User: Which surface of the target does this nanobody cover? The target is a bacterial peptidyl-prolyl cis-trans isomerase.

Target: MVTTDSGLQYQDSECGQGPEAASGDLVTVHYTGKLENGETFDSSVGGEPFTFPLGVGQAIPGWDEGVQGMSVGGKRTLTIPPELGYGVAGSPPVIPRNATLIFDIEVFEIQPG

Starting nanobody: EVQLVESGGGLVQPGGSLRLSCAASGFTFSQYFMSWVRQAPGKGLEWVATISRNSVYIDYVDSVKGRFTISRDNAKKSLYLQMNSLRAEDTAVYYCAAVRAPPLRSAGEIVYRGQGTLVTVSS

A model of the two together, with the target as the first chain:
């Protein structure tokens, strides 16, 4: 378990191989998102993977920081405090107020930006 | 061309039931949370229900819990709202909405909304 200066926590369960994801890259992942109480609020597993541009502010700050450095085949669990997620206000109706979010992420593809 | 087309609205007596449908096209339906929102005459938009991409997360406004059931069929690109035990206060235009999903910063924002279907609950 690593805690960064921002308060993000992460733990790798699998290291990937090859180039690491960096800002500007298009990263394709499967993920499962859970609330702190263990309830799953979303998952891409069993469907289409999710592709996003890393480090450009489209994803929440905890993702932009937490996916950096992952390689293809890597698996990481992010524990994202509210200030790196959706804050005290949350994002109703999809994310409740002051939510700590737990994401299990597996990287499938990295396309350099 | 993105389209969300609601159907199934109508006039119903209190205590009755209606099933709303929403047919989606022109976008990747399975990538969005879907919501029903409604607008009563002379009122603002009220969120009613939300369902996650794979239906593992479902939530409702308190006033409809136990009476309404949201569901989706990603293969048919369709969203549904089963409305039971209808009350006069449920009278509104009901809109199907595609909503940005986590982990996007804009999660919760309506990206696409249909033209709505009118539900009138009157004795």

Expert: It covers a hydrophobic pocket lined by target Y31, F50, I60, W63, Y86 and F103, plus a rim that includes target F41, D42, P93 and V94. The binder's CDR3 loop reaches into the pocket, while CDR1 and CDR2 lie along the rim. Numbering is sequential along each chain, with no antibody scheme applied. Every structure and effect on binding here is computed from a predicted interface, and none is measured.

User: What does N54Q do in the binder?

Expert: N54, in CDR2, hydrogen-bonds to the backbone of target S43. The replacement is predicted to be neutral, so the starting sequence remains the working design. Glutamine only grazes target S43, V45, G46 and G47, suggesting that the hydrogen bond contributes little.

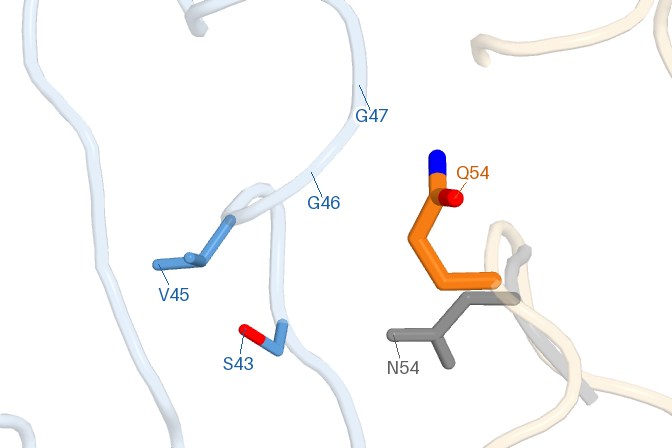
N54Q near target S43, V45, G46 and G47, with the old side chain gray, the new one orange and target residues blue. Each close-up shows one of several predicted models, with close polar atoms joined by dashes; only those that persist from model to model count as bonds in the text.

User: What about F33L with P102L?

Expert: F33 in CDR1 rests against target D42 and V94. P102 in CDR3 contacts target F41, V94 and I95, and its backbone hydrogen-bonds to target Y31. The calculation disfavors the pair. No reliable pose emerges, so contacts cannot explain why.

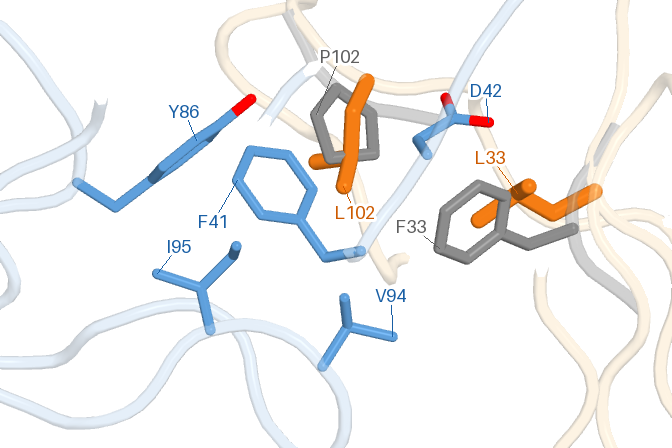
F33L and P102L with target F41, D42, Y86, V94 and I95.

User: And N54Q together with Y57F?

Expert: Besides N54's bond to target S43, this involves CDR2's Y57, which lies against target F41 and V94. Computed binding goes up, and this becomes the working design. Q54 again makes only glancing contact, while F57 keeps both of tyrosine's partners. Since N54Q alone is neutral, removing the hydroxyl probably helps on this nonpolar patch.

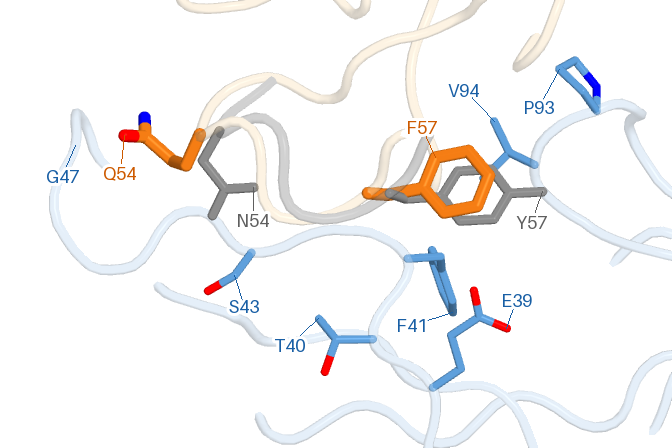
N54Q and Y57F with target F41, S43, G47, P93 and V94.

User: How does V56Y fare?

Expert: V56 in CDR2 touches target T40 and D42. The modelled interface improves, and Y56 is carried forward. It lies against target T40 and S43, where a broad ring may cover the rim better than valine.

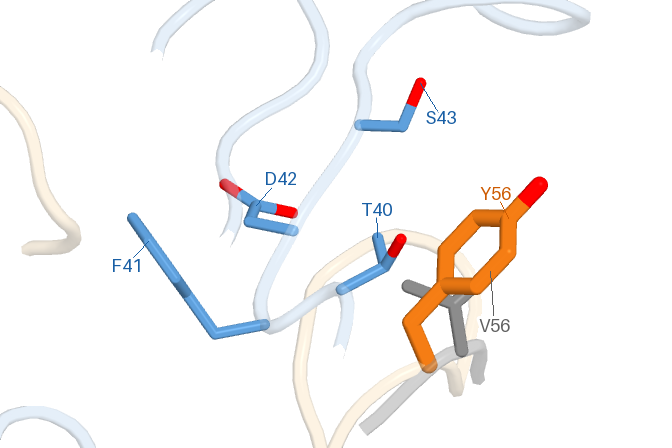
V56Y beside target T40, F41, D42 and S43.

User: What happens with R53N?

Expert: R53 in CDR2 hydrogen-bonds to target Y31 and forms a salt bridge with target D42. Computed binding goes down. Asparagine scarcely reaches either, so it is probably too short.

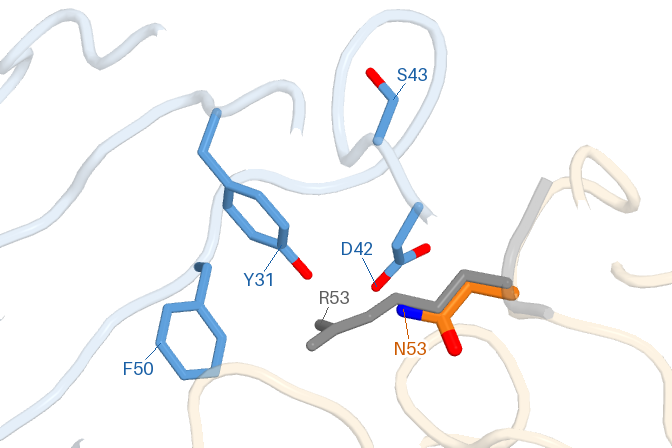
R53N with target Y31, D42, S43 and F50.

User: And R53F?

Expert: The same arginine contacts are at stake, and this replacement is computed to be unfavorable. The ring touches target D42 but cannot supply arginine's polar interactions, suggesting that bulk alone is insufficient.

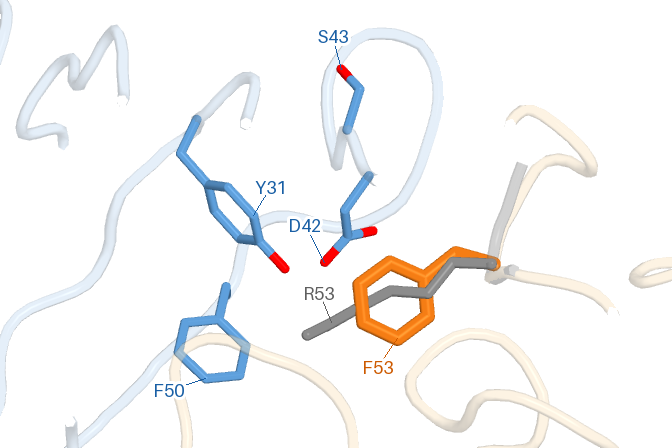
R53F with target Y31, D42, S43 and F50.

User: What if F33M accompanies F57N?

Expert: F33 contacts target D42 and V94, and F57 covers target F41, P93 and V94. The modelled interface deteriorates. Methionine keeps only target V94, while asparagine just brushes target E39 and F41. Lost aromatic packing is a plausible cause, though either replacement could be responsible.

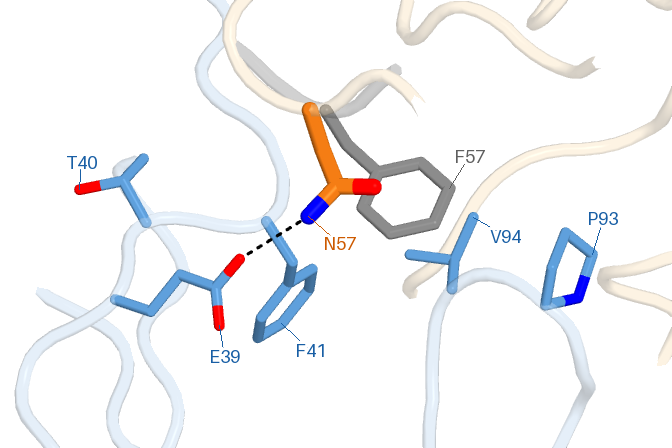
F57N near target E39, F41, P93 and V94.

User: What does P103I do?

Expert: Binder P103 sits in the pocket against target F50, W63 and F103, its backbone hydrogen-bonding to target I60 and Y86. Isoleucine is predicted to be strongly deleterious. It yields no dependable pose, but proline's compact ring plausibly suits a pocket that recognizes prolines.

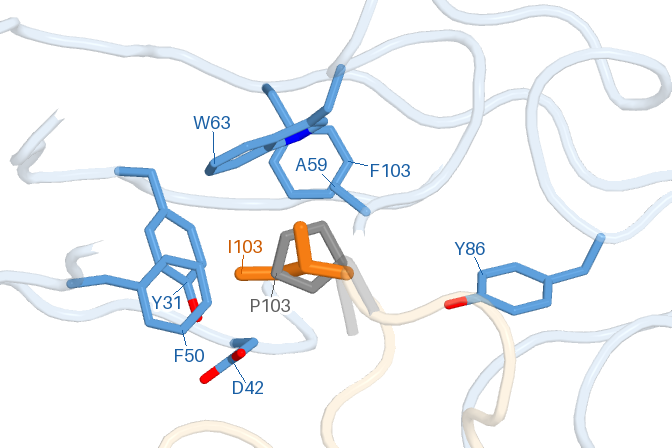
P103I among target Y31, F50, W63, Y86 and F103.

User: How about T50Y, A101G, P102I and L104Y together?

Expert: T50 in CDR2 grazes target P93. In CDR3, A101 has no consistent partner, P102 contacts target F41, Y86 and I95, and L104 contacts target F50 and Q58. The calculation favors this combination, making it the working design. Y50 covers target P93 and V94, and I102 adds target V94 and F103. G101 still lacks a partner, and Y104 keeps leucine's contacts, including a backbone bond to target Y86. Fuller hydrophobic packing may explain the gain, but no replacement is isolated.

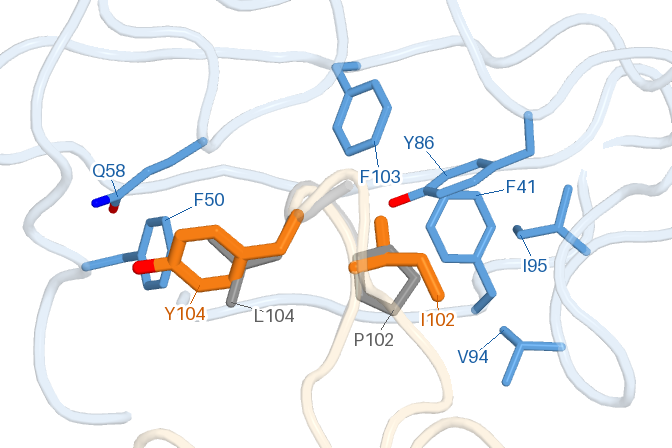
P102I and L104Y with target F41, F50, Q58, Y86, V94 and F103.

User: What comes of Q54H with Y56N?

Expert: Q54 now hydrogen-bonds to the backbone of target S44 and V45, and Y56 touches target T40 and S43. Computed binding falls. H54 bonds to the target backbone at E48 and N56 at S43, but these bonds may not compensate for losing the tyrosine ring.

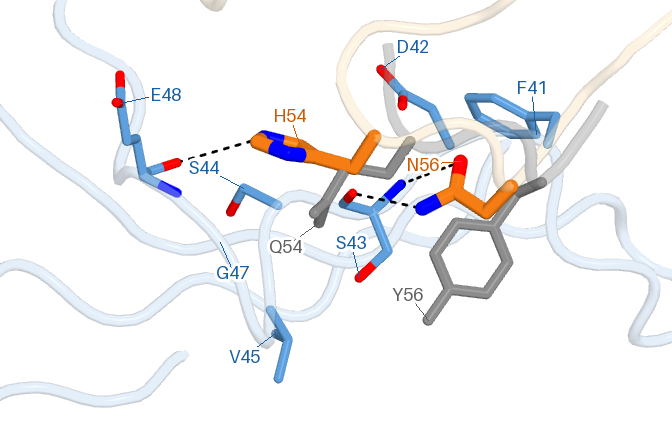
Q54H and Y56N with target D42, S43, S44, V45 and E48.

User: And G108N?

Expert: G108 in CDR3 hardly touches target S91. The replacement is predicted to be beneficial and joins the working design. Asparagine hydrogen-bonds to the backbone of target P92, probably anchoring this edge. Binder S30 and Q31 also gain contacts, while R53 loses its salt bridge to target D42, which therefore seems dispensable.

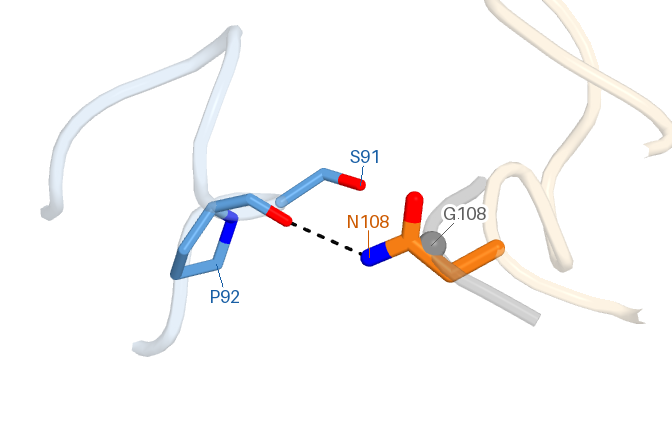
G108N beside target S91 and P92.

User: What if Q54N, Y56V, I102P and Y104L restore those starting residues?

Expert: Q54 bonds to the backbone of target E48, and Y56 covers target T40 through D42. I102 contacts target Y86, V94, I95 and F103, and Y104 contacts target F50, F52 and Q58. This design is disfavored by the calculation. N54 finds other backbone partners, but V56 has no steady contact, P102 loses target Y86 and F103 while gaining F41, and L104 loses target F52. Reduced packing overall is the likely cost.

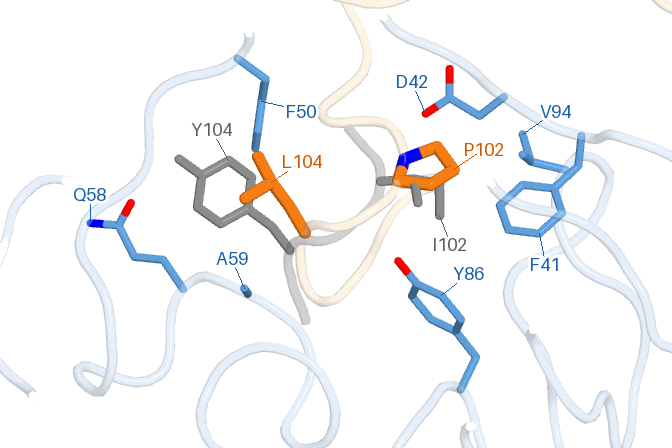
I102P and Y104L with target F41, F50, Q58, Y86 and V94.

User: How does S52R fare?

Expert: S52 in CDR2 hydrogen-bonds to target D42. Computed binding drops sharply. Arginine bonds to the backbone of target F41 and touches target D42 and V94 without forming a salt bridge. Neighboring binder contacts shift, suggesting that it is too large here.

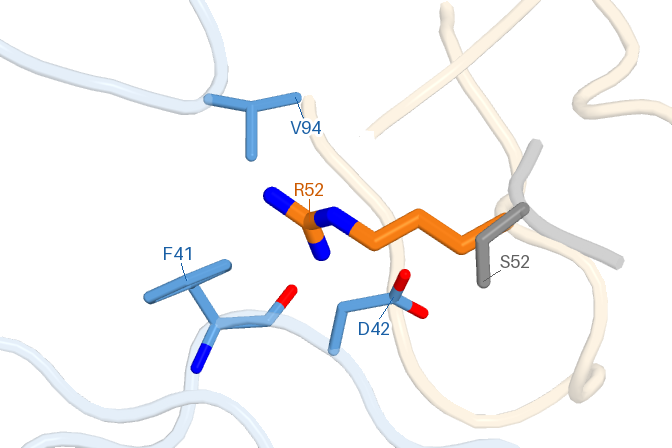
S52R with target F41, D42 and V94.

User: What about S30N plus Y56S?

Expert: S30 in CDR1 hydrogen-bonds to target E48, and Y56 spans target T40 through D42. The pair is computed to be unfavorable. N30 touches target E48 without the bond, and S56 trades ring packing for a bond to the backbone of target S43. Either loss could matter.

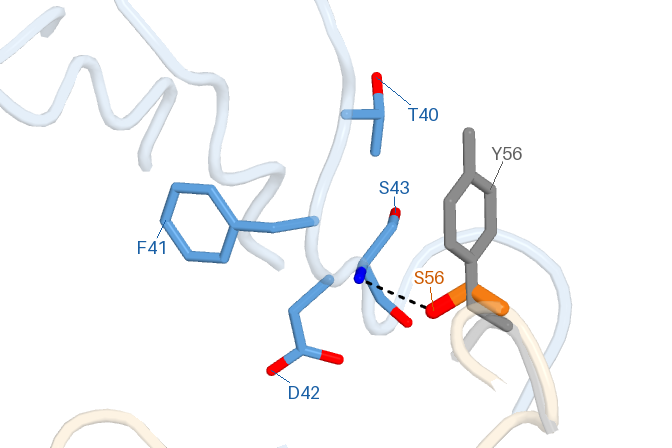
Y56S beside target T40, F41, D42 and S43.

User: And F57L?

Expert: F57 rests on target P93 and V94. The modelled interface deteriorates markedly. Leucine retains only V94, and binder Q54 and N108 lose their bonds to the target backbone. Hydrophobicity without a flat ring appears insufficient.

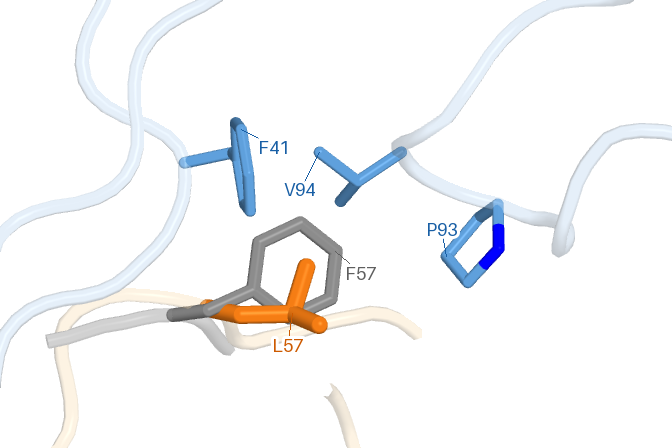
F57L with target F41, P93 and V94.

User: What does Q31L do?

Expert: Binder Q31, in CDR1, hydrogen-bonds to the backbone of target P49 and T51 and touches target F50. The replacement is predicted to be deleterious. Leucine contacts target E48 instead, and binder S30 loses that partner. This exposed backbone probably calls for a polar side chain.

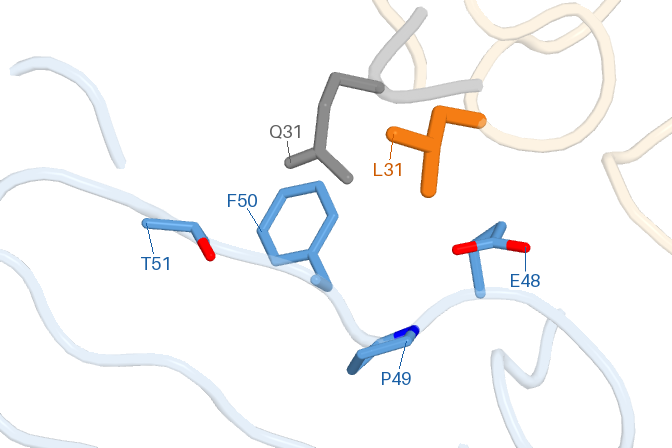
Q31L near target E48, P49, F50 and T51.

User: How about R53M with Y104L?

Expert: R53 bonds to target Y31 and touches target F50, while Y104 lies against target F50, F52 and Q58. The calculation strongly disfavors the pair and gives no trustworthy pose. Losing arginine's hydrogen bond would fit the earlier results, but the two effects cannot be separated.

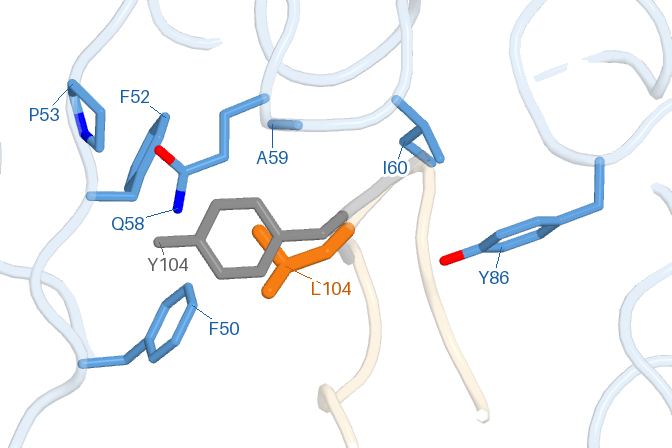
Y104L with target F50, F52, Q58 and Y86.

User: And R53P alone?

Expert: This replaces the same arginine against target Y31 and F50. Computed binding falls steeply. There is no reliable pose to interpret, though proline cannot donate a hydrogen bond and may distort CDR2.

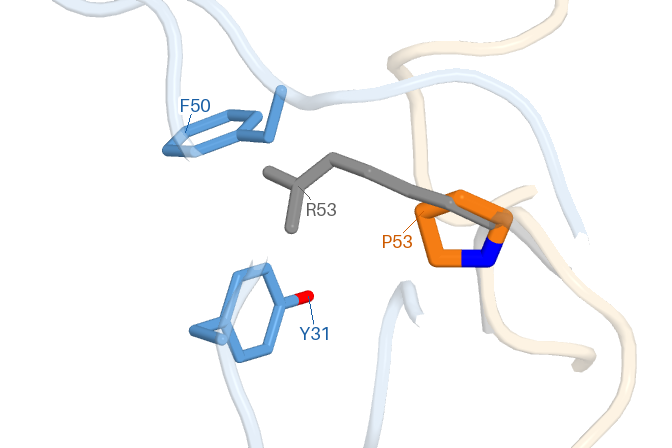
R53P laid onto the earlier design's pose, with target Y31 and F50.

User: What happens with F57P?

Expert: F57 supplies the ring against target P93 and V94. Proline is computed to be highly unfavorable. It touches only target F41, so it probably leaves that patch poorly covered and may also strain the binder's backbone.

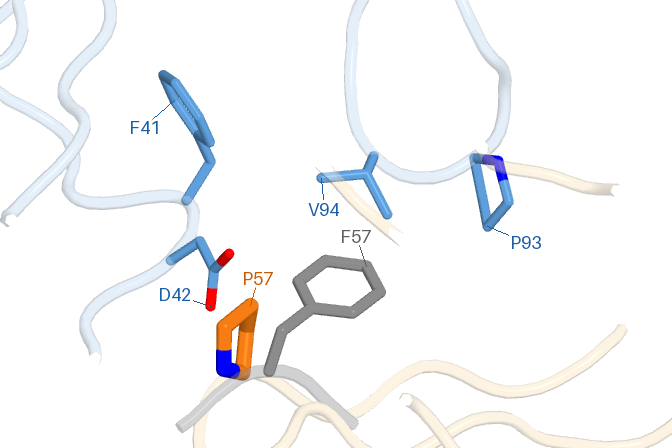
F57P with target F41, D42, P93 and V94.

User: Which design is best overall, and what does this target want from a binder?

Expert: The best carries T50Y, N54Q, V56Y, Y57F, A101G, P102I, L104Y and G108N. Its computed binding is far better than the starting design's, and its interface is confidently predicted.

Final nanobody: EVQLVESGGGLVQPGGSLRLSCAASGFTFSQYFMSWVRQAPGKGLEWVAYISRQSYFIDYVDSVKGRFTISRDNAKKSLYLQMNSLRAEDTAVYYCAAVRGIPYRSANEIVYRGQGTLVTVSS

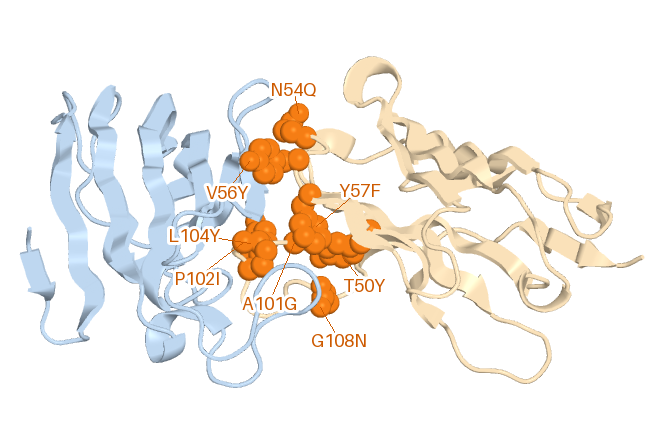
The final complex, with the target pale blue, the binder pale orange and side chains that differ from the start as orange spheres.

The predictions favor a CDR3 that fills the hydrophobic pocket, with binder P103 against target F50 and W63 and its backbone bonded to target I60 and Y86. Bulky I102 and Y104 flank that proline, though their support, like that for binder Y50, comes only from combined replacements. Binder R105, never varied, contacts target G57 through P61.

On the rim, the predictions favor aromatic rings: binder Y56 over target T40 through D42, and binder F57 alongside Y50 over target P93 and V94. They also favor well-placed hydrogen bonds, from the binder's small S52 to target D42, its long R53 to target Y31, and its Q31 and N108 amides to the target backbone. Binder position 54 appears tolerant of either asparagine or glutamine.

The calculations argue against isoleucine at binder position 103, arginine at 52, leucine at 31, replacing R53, or removing the rings at 56 and 57. In these models, designs that trade the ring at 56 for a new hydrogen bond come out behind.